Notes on a designed minibinder for a DUF35 domain-containing protein

The target is a DUF35 domain-containing protein from Thermoprotei, and its sequence is MNAQWSKNPWNVYKFPGRMEVEKYVYTPGLHGLEFAKALKEGRIVGTKCGDTVYVPPTTFCPDMSRGEVAEVLGPWYIESYTIVYESLDGKPLEKPVVIAVIAPEDAEGALVHYVDADPDEVYIGMPVEPVFKPPEERSGNILDILHFKPTAQS
The binder is a 70-residue minibinder, and the starting design is GLLSLRIIRQAIAIAQPEGLKITELNMNTPRANPVFKFEWDEDGEIKRILATATDKKTGEVERNILEFEQ
The structures and outcomes here all come from a prediction model, and none has been tested by experiment.

The first design carries two swaps on the starting binder, which is the incumbent: A11N in the first helix and L20R in the loop after it. Ala11 only grazes the target's Val112, and Leu20 only grazes the target's Leu88. The pair ranks lower, so the incumbent stays. The model gives no reliable placement for the variant, so its new contacts can't be read. Both swaps put polar or charged groups beside hydrophobic target residues, a likely handicap, though the two effects can't be separated.

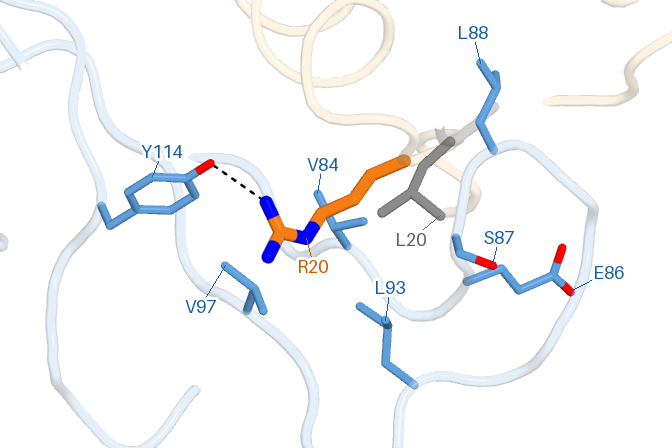
L20R, with the old side chain in gray, the new one in orange and target residues including Val84, Leu88 and Tyr114 in blue. Only one of the repeated predictions is pictured each time, with dashes for its possible hydrogen bonds; some don't hold up in repeat predictions, and the text doesn't count them.

The next design pairs Q10F with I14Q, both in the first helix. The side chain of Gln10 hydrogen-bonds to the backbone of the target's Val112. Ile14 sits against the target's Val112, His113, Tyr114 and Leu143, and its own backbone bonds to Tyr114. With both swaps the binder is less likely to bind, by the model, and the incumbent stays. No dependable placement comes with it. Losing a greasy side chain at 14 may hurt, but Q10F could share the blame.

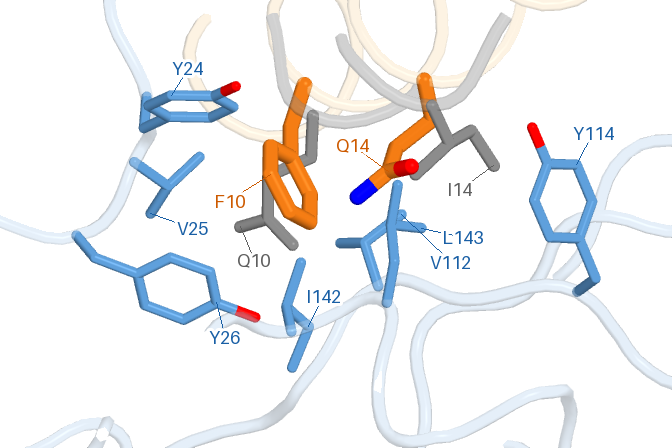
I14Q and Q10F near the target's Tyr26, Val112, Tyr114 and Leu143.

I8E is a single swap in the same helix, where Ile8 rests on the target's Met19. It brings a predicted loss, and the incumbent is kept. The variant's contacts are too uncertain to describe. A negative charge is probably a poor replacement for a hydrophobic side chain next to methionine.

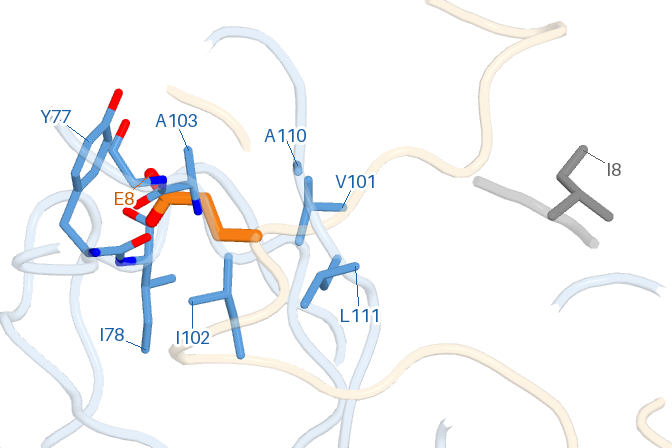
I8E laid onto the earlier design's pose, with target residues including Tyr77, Val101 and Leu111.

Now L3N and I7G are made together. Leu3, in the N-terminal loop, has no lasting contact with the target, while Ile7, in the first helix, packs against the target's Val101 and Val112. This design ranks below the incumbent, which remains in place. The interface can't be modelled with confidence. Glycine has no side chain to cover the two valines, and that may be the larger cost, but the pair was never split.

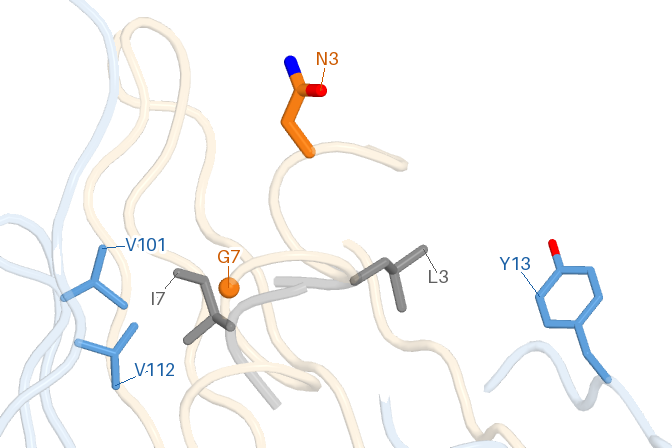
I7G and L3N near the target's Tyr13, Val101 and Val112.

The next design combines I12Q and I14T on the first helix. Ile12 lies on the target's Val21, and Ile14 holds the contacts already described with Val112, His113, Tyr114 and Leu143. The model predicts a loss, and the incumbent is unchanged. Here too the variant's placement is unreliable. Both swaps trade hydrophobic surface for polar groups, which probably suits these target residues less well.

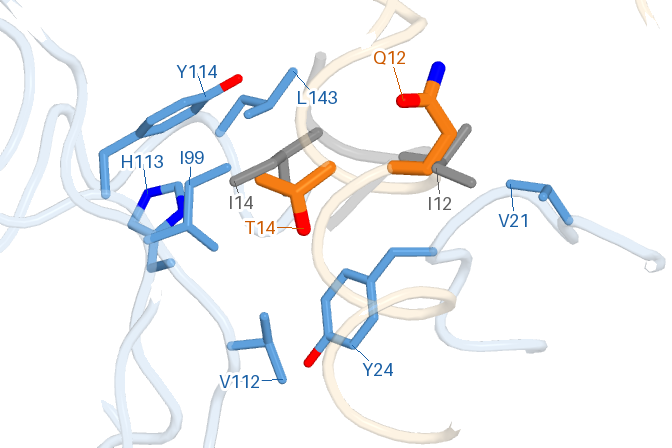
I14T and I12Q near target residues including Val21, Val112, Tyr114 and Leu143.

E69A falls near the end of the last strand, where the backbone of Glu69 pairs with the target's Phe15 and Gly17. The swap leaves the ranking about level, so the incumbent stays. Ala69 keeps the backbone pairing with Phe15 and touches Pro16, but the pairing with Gly17 is gone, as is a hydrogen bond from binder Arg9 to the backbone of the target's Glu20. The glutamate side chain seems to matter little, since the listed bonds here are made by backbone.

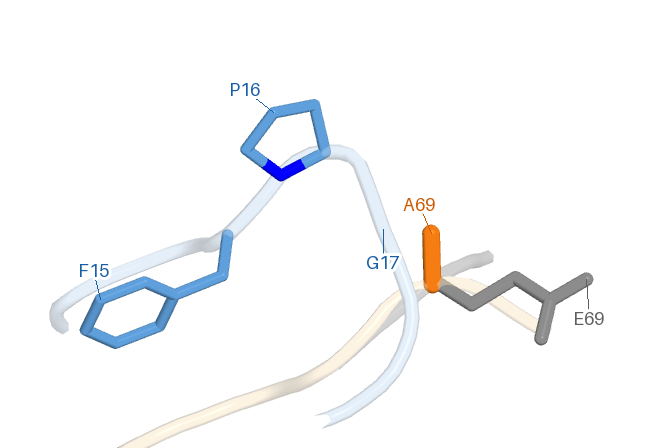
E69A, with the old binder laid onto the new pose, near the target's Phe15, Pro16 and Gly17.

N26L is in the first strand, where the backbone of Asn26 bonds to the target's Thr82. By the model, the design is about as likely to bind as the incumbent, which is kept. Leu26 makes the same backbone bond, while binder Met27 loses its contact with the target's Ser80. A bond made by backbone can survive a change of side chain, which fits the even result.

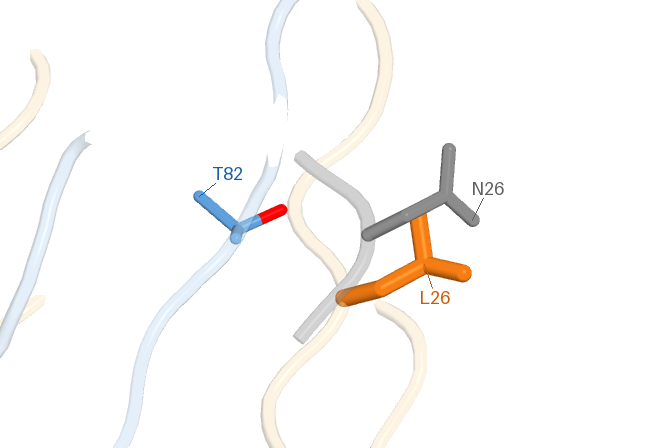
N26L beside the target's Thr82.

I14R places a long, positively charged side chain where Ile14 meets the target's Val112, His113, Tyr114 and Leu143. It ranks lower, and the incumbent stands. No trustworthy contacts are available for Arg14. This is a single swap, so the loss belongs to position 14, and a charge among mostly hydrophobic neighbors is the likely reason.

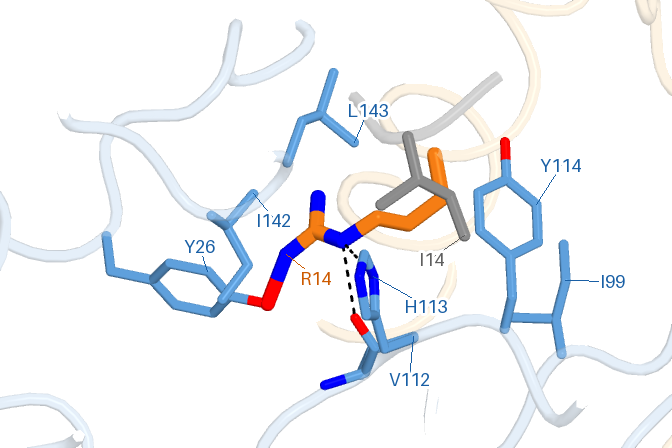
I14R near target residues including Ile99, Val112, Tyr114 and Leu143.

E24F and N26H both change the first strand. Glu24 has no lasting contact with the target, and Asn26 bonds through its backbone to the target's Thr82. There is no real change in rank, so the incumbent remains. Phe24 finds no steady partner either, and His26 keeps the backbone bond. Binder Thr52 drops its contact with the target's Trp10, at no clear predicted cost.

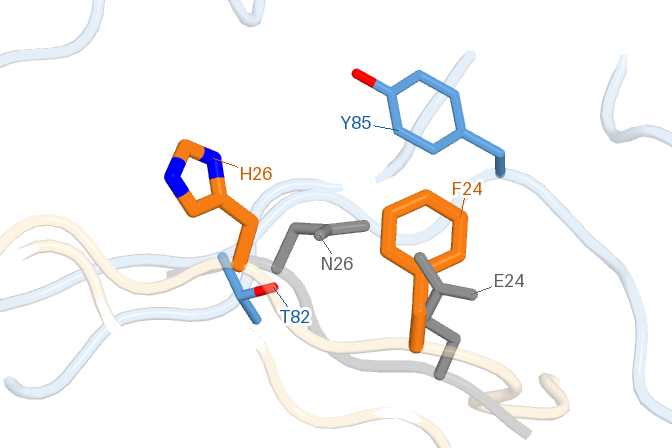
N26H and E24F near the target's Thr82 and Tyr85.

A11M and F68L are tried together, one in the first helix and one in the last strand. Ala11 grazes the target's Val112, and Phe68 packs on the target's Phe15 and Met19. The design holds level with the incumbent, which stays. Met11 now reaches Thr82, Ile99, Ala100 and Val112, and Leu68 keeps both of its partners. Elsewhere, binder Arg9, Ile49 and Thr52 each lose a contact, which may offset what Met11 gains.

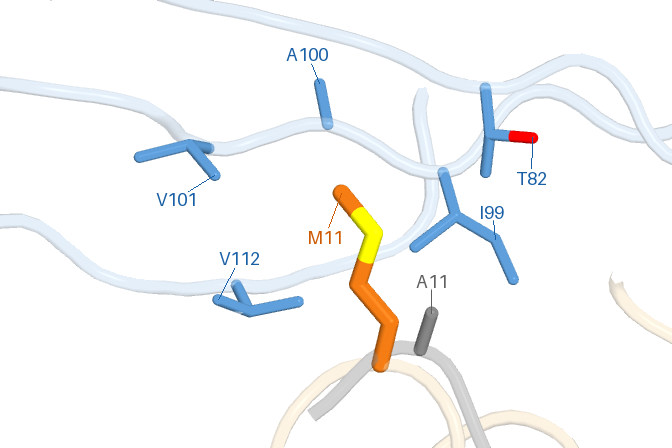
A11M near target residues including Thr82, Ile99, Val101 and Val112.

E18R reverses the charge near the end of the first helix, where Glu18 only brushes the target's Tyr114. The model predicts a large gain, and this design becomes the incumbent. Arg18 packs on Tyr114. The side chain of binder Arg6 now bonds to the backbone of the target's Pro56 and Pro57, and that of Gln10 to the backbone of Ala110. Some contacts go, including Ile14 with Leu143. Arginine's longer side chain probably covers the tyrosine ring better.

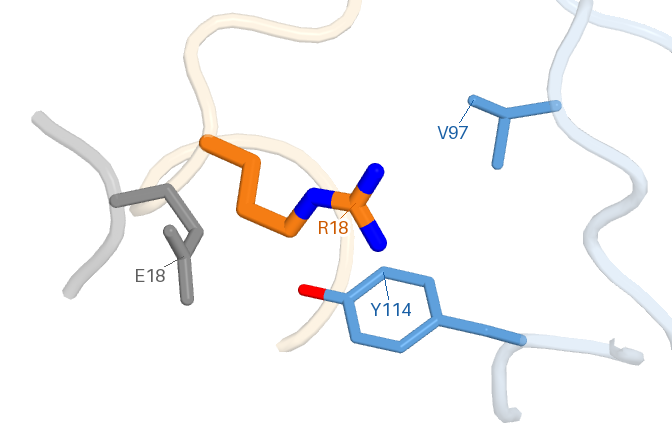
E18R near the target's Val97 and Tyr114.

On this new incumbent, L25Q in the first strand is joined by L66M in the last. Leu25 packs on the target's Thr82, Val101 and Val112, and Leu66 on the target's Phe15. The pair ranks far lower, so it is dropped. Gln25 keeps only Thr82, Met66 still meets Phe15, and Arg6 loses its bonds to Pro56 and Pro57. Polar glutamine is a likely poor match for the two valines, but L66M isn't cleared by this test.

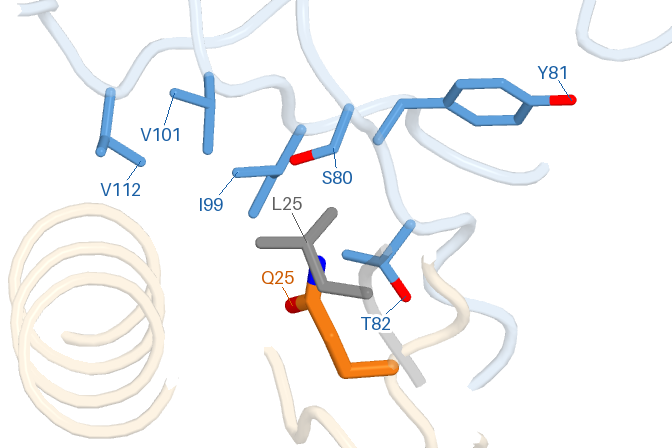
L25Q near target residues including Thr82, Val101 and Val112.

I14F keeps position 14 hydrophobic but makes it larger and aromatic. In the incumbent, Ile14 packs on the target's Ile99, His113 and Tyr114 and bonds through its backbone to Tyr114. The swap is far less likely to bind, by the model, and is not carried forward. Phe14 packs on the same three residues and on Val112, yet its backbone bond is lost, along with Arg6's contacts at Pro56 and Pro57. The bigger ring may fit only by shifting its surroundings.

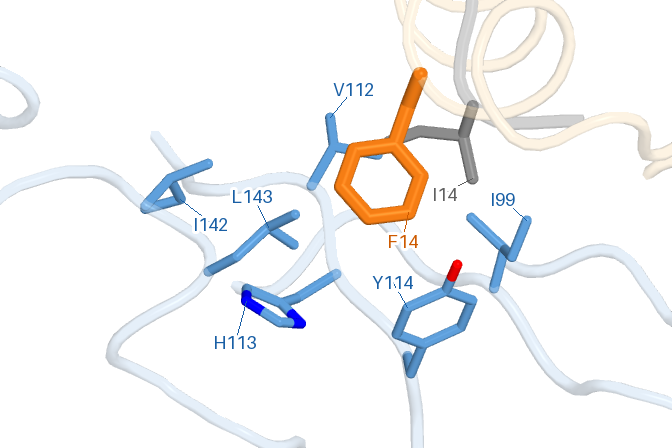
I14F near target residues including Ile99, Val112, Tyr114 and Leu143.

L20V and L66A each shorten a hydrophobic side chain. Leu20, in the loop after the helix, packs on the target's Val84, Leu93 and Val97, and Leu66, in the last strand, on the target's Phe15. Together they rank higher, and the design takes over as the incumbent. Val20 touches Val84, Val97 and Tyr114, Ala66 still meets Phe15, and Ile14 regains Leu143. Smaller side chains may ease the packing, though which swap helps is unknown.

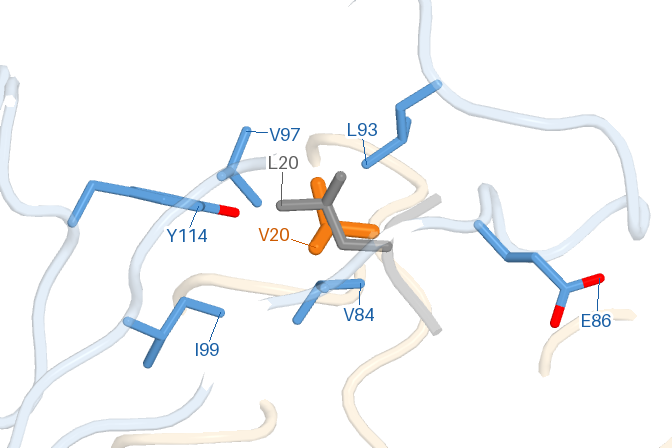
L20V near target residues including Val84, Val97 and Tyr114.

I12L is a change of shape within the first helix, where Ile12 packs on the target's Met19 and Val21. Its rank is about the same as the incumbent's, which is retained. Leu12 only skims Val21, while binder Leu5 gains Phe15 and Met27 gains Val101. The swap keeps the position hydrophobic and similar in size, which may be why little changes.

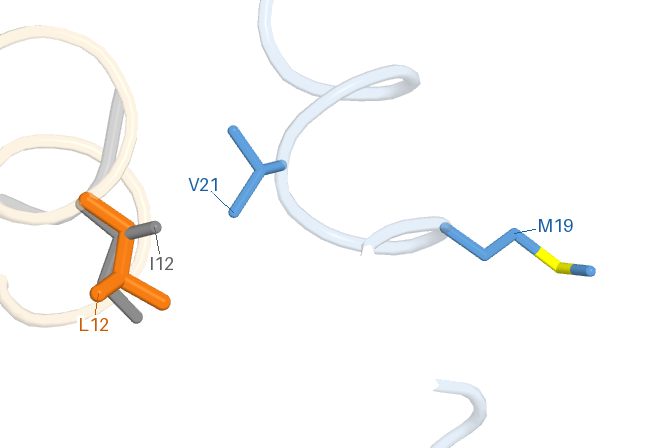
I12L near the target's Met19 and Val21.

V61I adds a little bulk in the last strand, where Val61 scarcely meets the target's Asn8. The prediction is essentially flat, and the incumbent stays. Ile61 has the same faint contact, as might be expected of so similar a side chain at the edge of the interface.

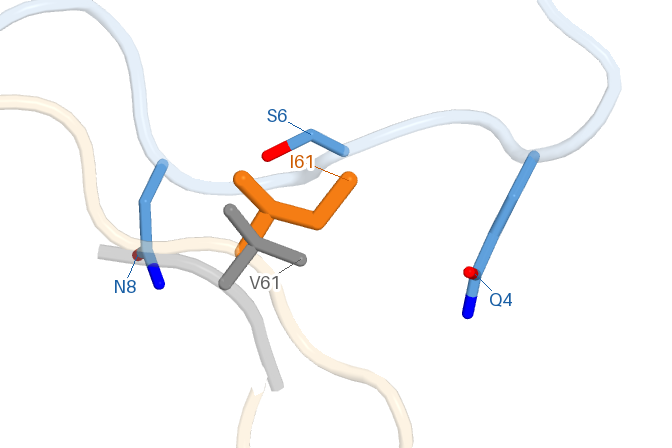
V61I near the target's Gln4, Ser6 and Asn8.

A15I enlarges a small side chain in the first helix, where Ala15 lightly touches the target's Ile99 and Tyr114. The result is a large predicted loss, and the incumbent is kept. Ile15 touches those residues no more firmly, while Ile12 loses Val21, Ile14 loses Ile99 and Val20 loses Val84. The extra bulk probably disturbs its better-packed neighbors.

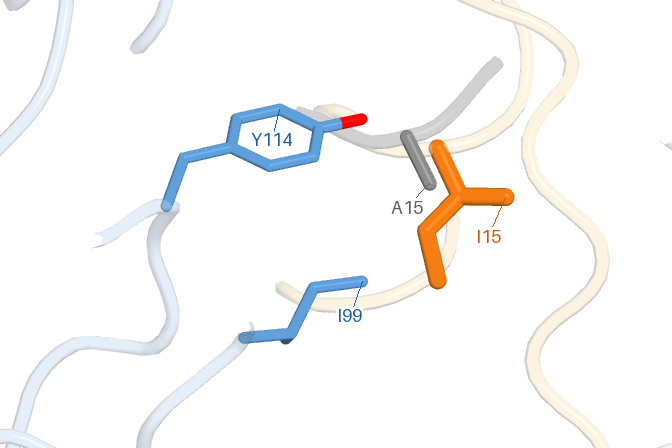
A15I near the target's Ile99 and Tyr114.

Q10E gives the first helix a negative charge. Gln10 packs on the target's Tyr26, Leu111 and Val112, and its side chain bonds to the backbone of Ala110 and Val112. The model sees no meaningful difference, so the incumbent remains. Glu10 keeps Val112 but loses the other partners, and Arg6 loses its bond to Pro56. The contacts alone don't explain why the rank holds.

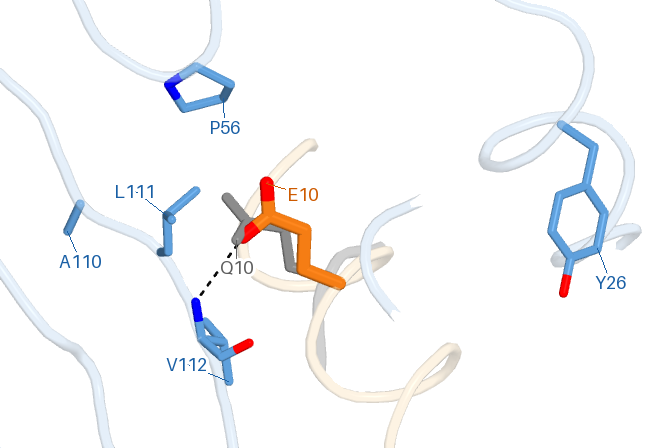
Q10E near target residues including Tyr26, Ala110 and Val112.

I14F returns on the present incumbent, now with N26F in the first strand. Ile14 packs on the target's Ile99, Val112, His113, Tyr114 and Leu143, with its backbone bond to Tyr114, and the backbone of Asn26 bonds to the target's Ser80. The pair ranks far lower, and the incumbent stands. Its placement is too uncertain to compare. Phenylalanine's size at 14 is a likely problem, since I14F also falls far behind on its own, but the part played by N26F is open.

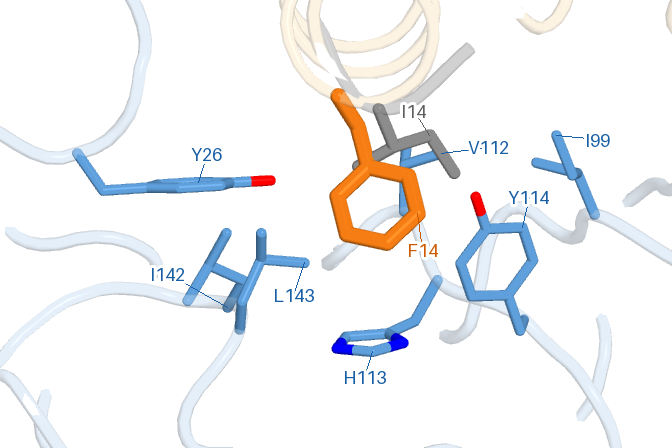
I14F near target residues including Ile99, Val112, Tyr114 and Leu143.

The overall best is therefore the design carrying E18R, L20V and L66A, which ranks far higher than the start, by the model: GLLSLRIIRQAIAIAQPRGVKITELNMNTPRANPVFKFEWDEDGEIKRILATATDKKTGEVERNIAEFEQ

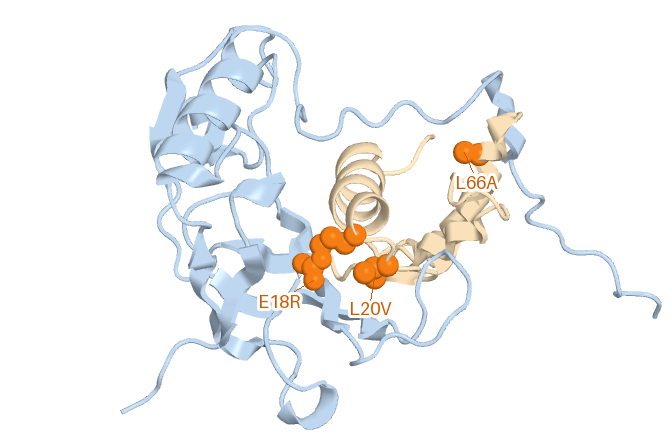
The whole final complex, with the target in pale blue, the binder in pale orange and the side chains that differ from the start as orange spheres.

The predictions favor a binder whose first helix offers this target a hydrophobic face. Position 14 carries the most evidence. It meets Ile99, Val112, His113, Tyr114 and Leu143, and isoleucine outranks glutamine, threonine, arginine and phenylalanine there, with arginine and phenylalanine each tested alone. Position 8 favors isoleucine over glutamate near Met19. Position 12 accepts leucine as well as isoleucine, and glutamine there looks doubtful. Positions 7 and 25 probably need hydrophobic side chains for Val101 and Val112, though each was tested only in a pair.

Position 18 favors a long, positively charged arginine against Tyr114, while position 15 is best left small. Modest hydrophobic side chains at 20 and 66 are favored as a pair, with the credit unassigned. Along the last strand, backbone pairing with the target's residues 11 to 17 holds much of the interface, so a side chain such as that of position 69 can change at little predicted cost. Position 26 similarly tolerates leucine, and also histidine when paired with E24F. What the predictions advise against is polar or charged groups in the helix's hydrophobic face, and extra bulk where the helix already fits closely.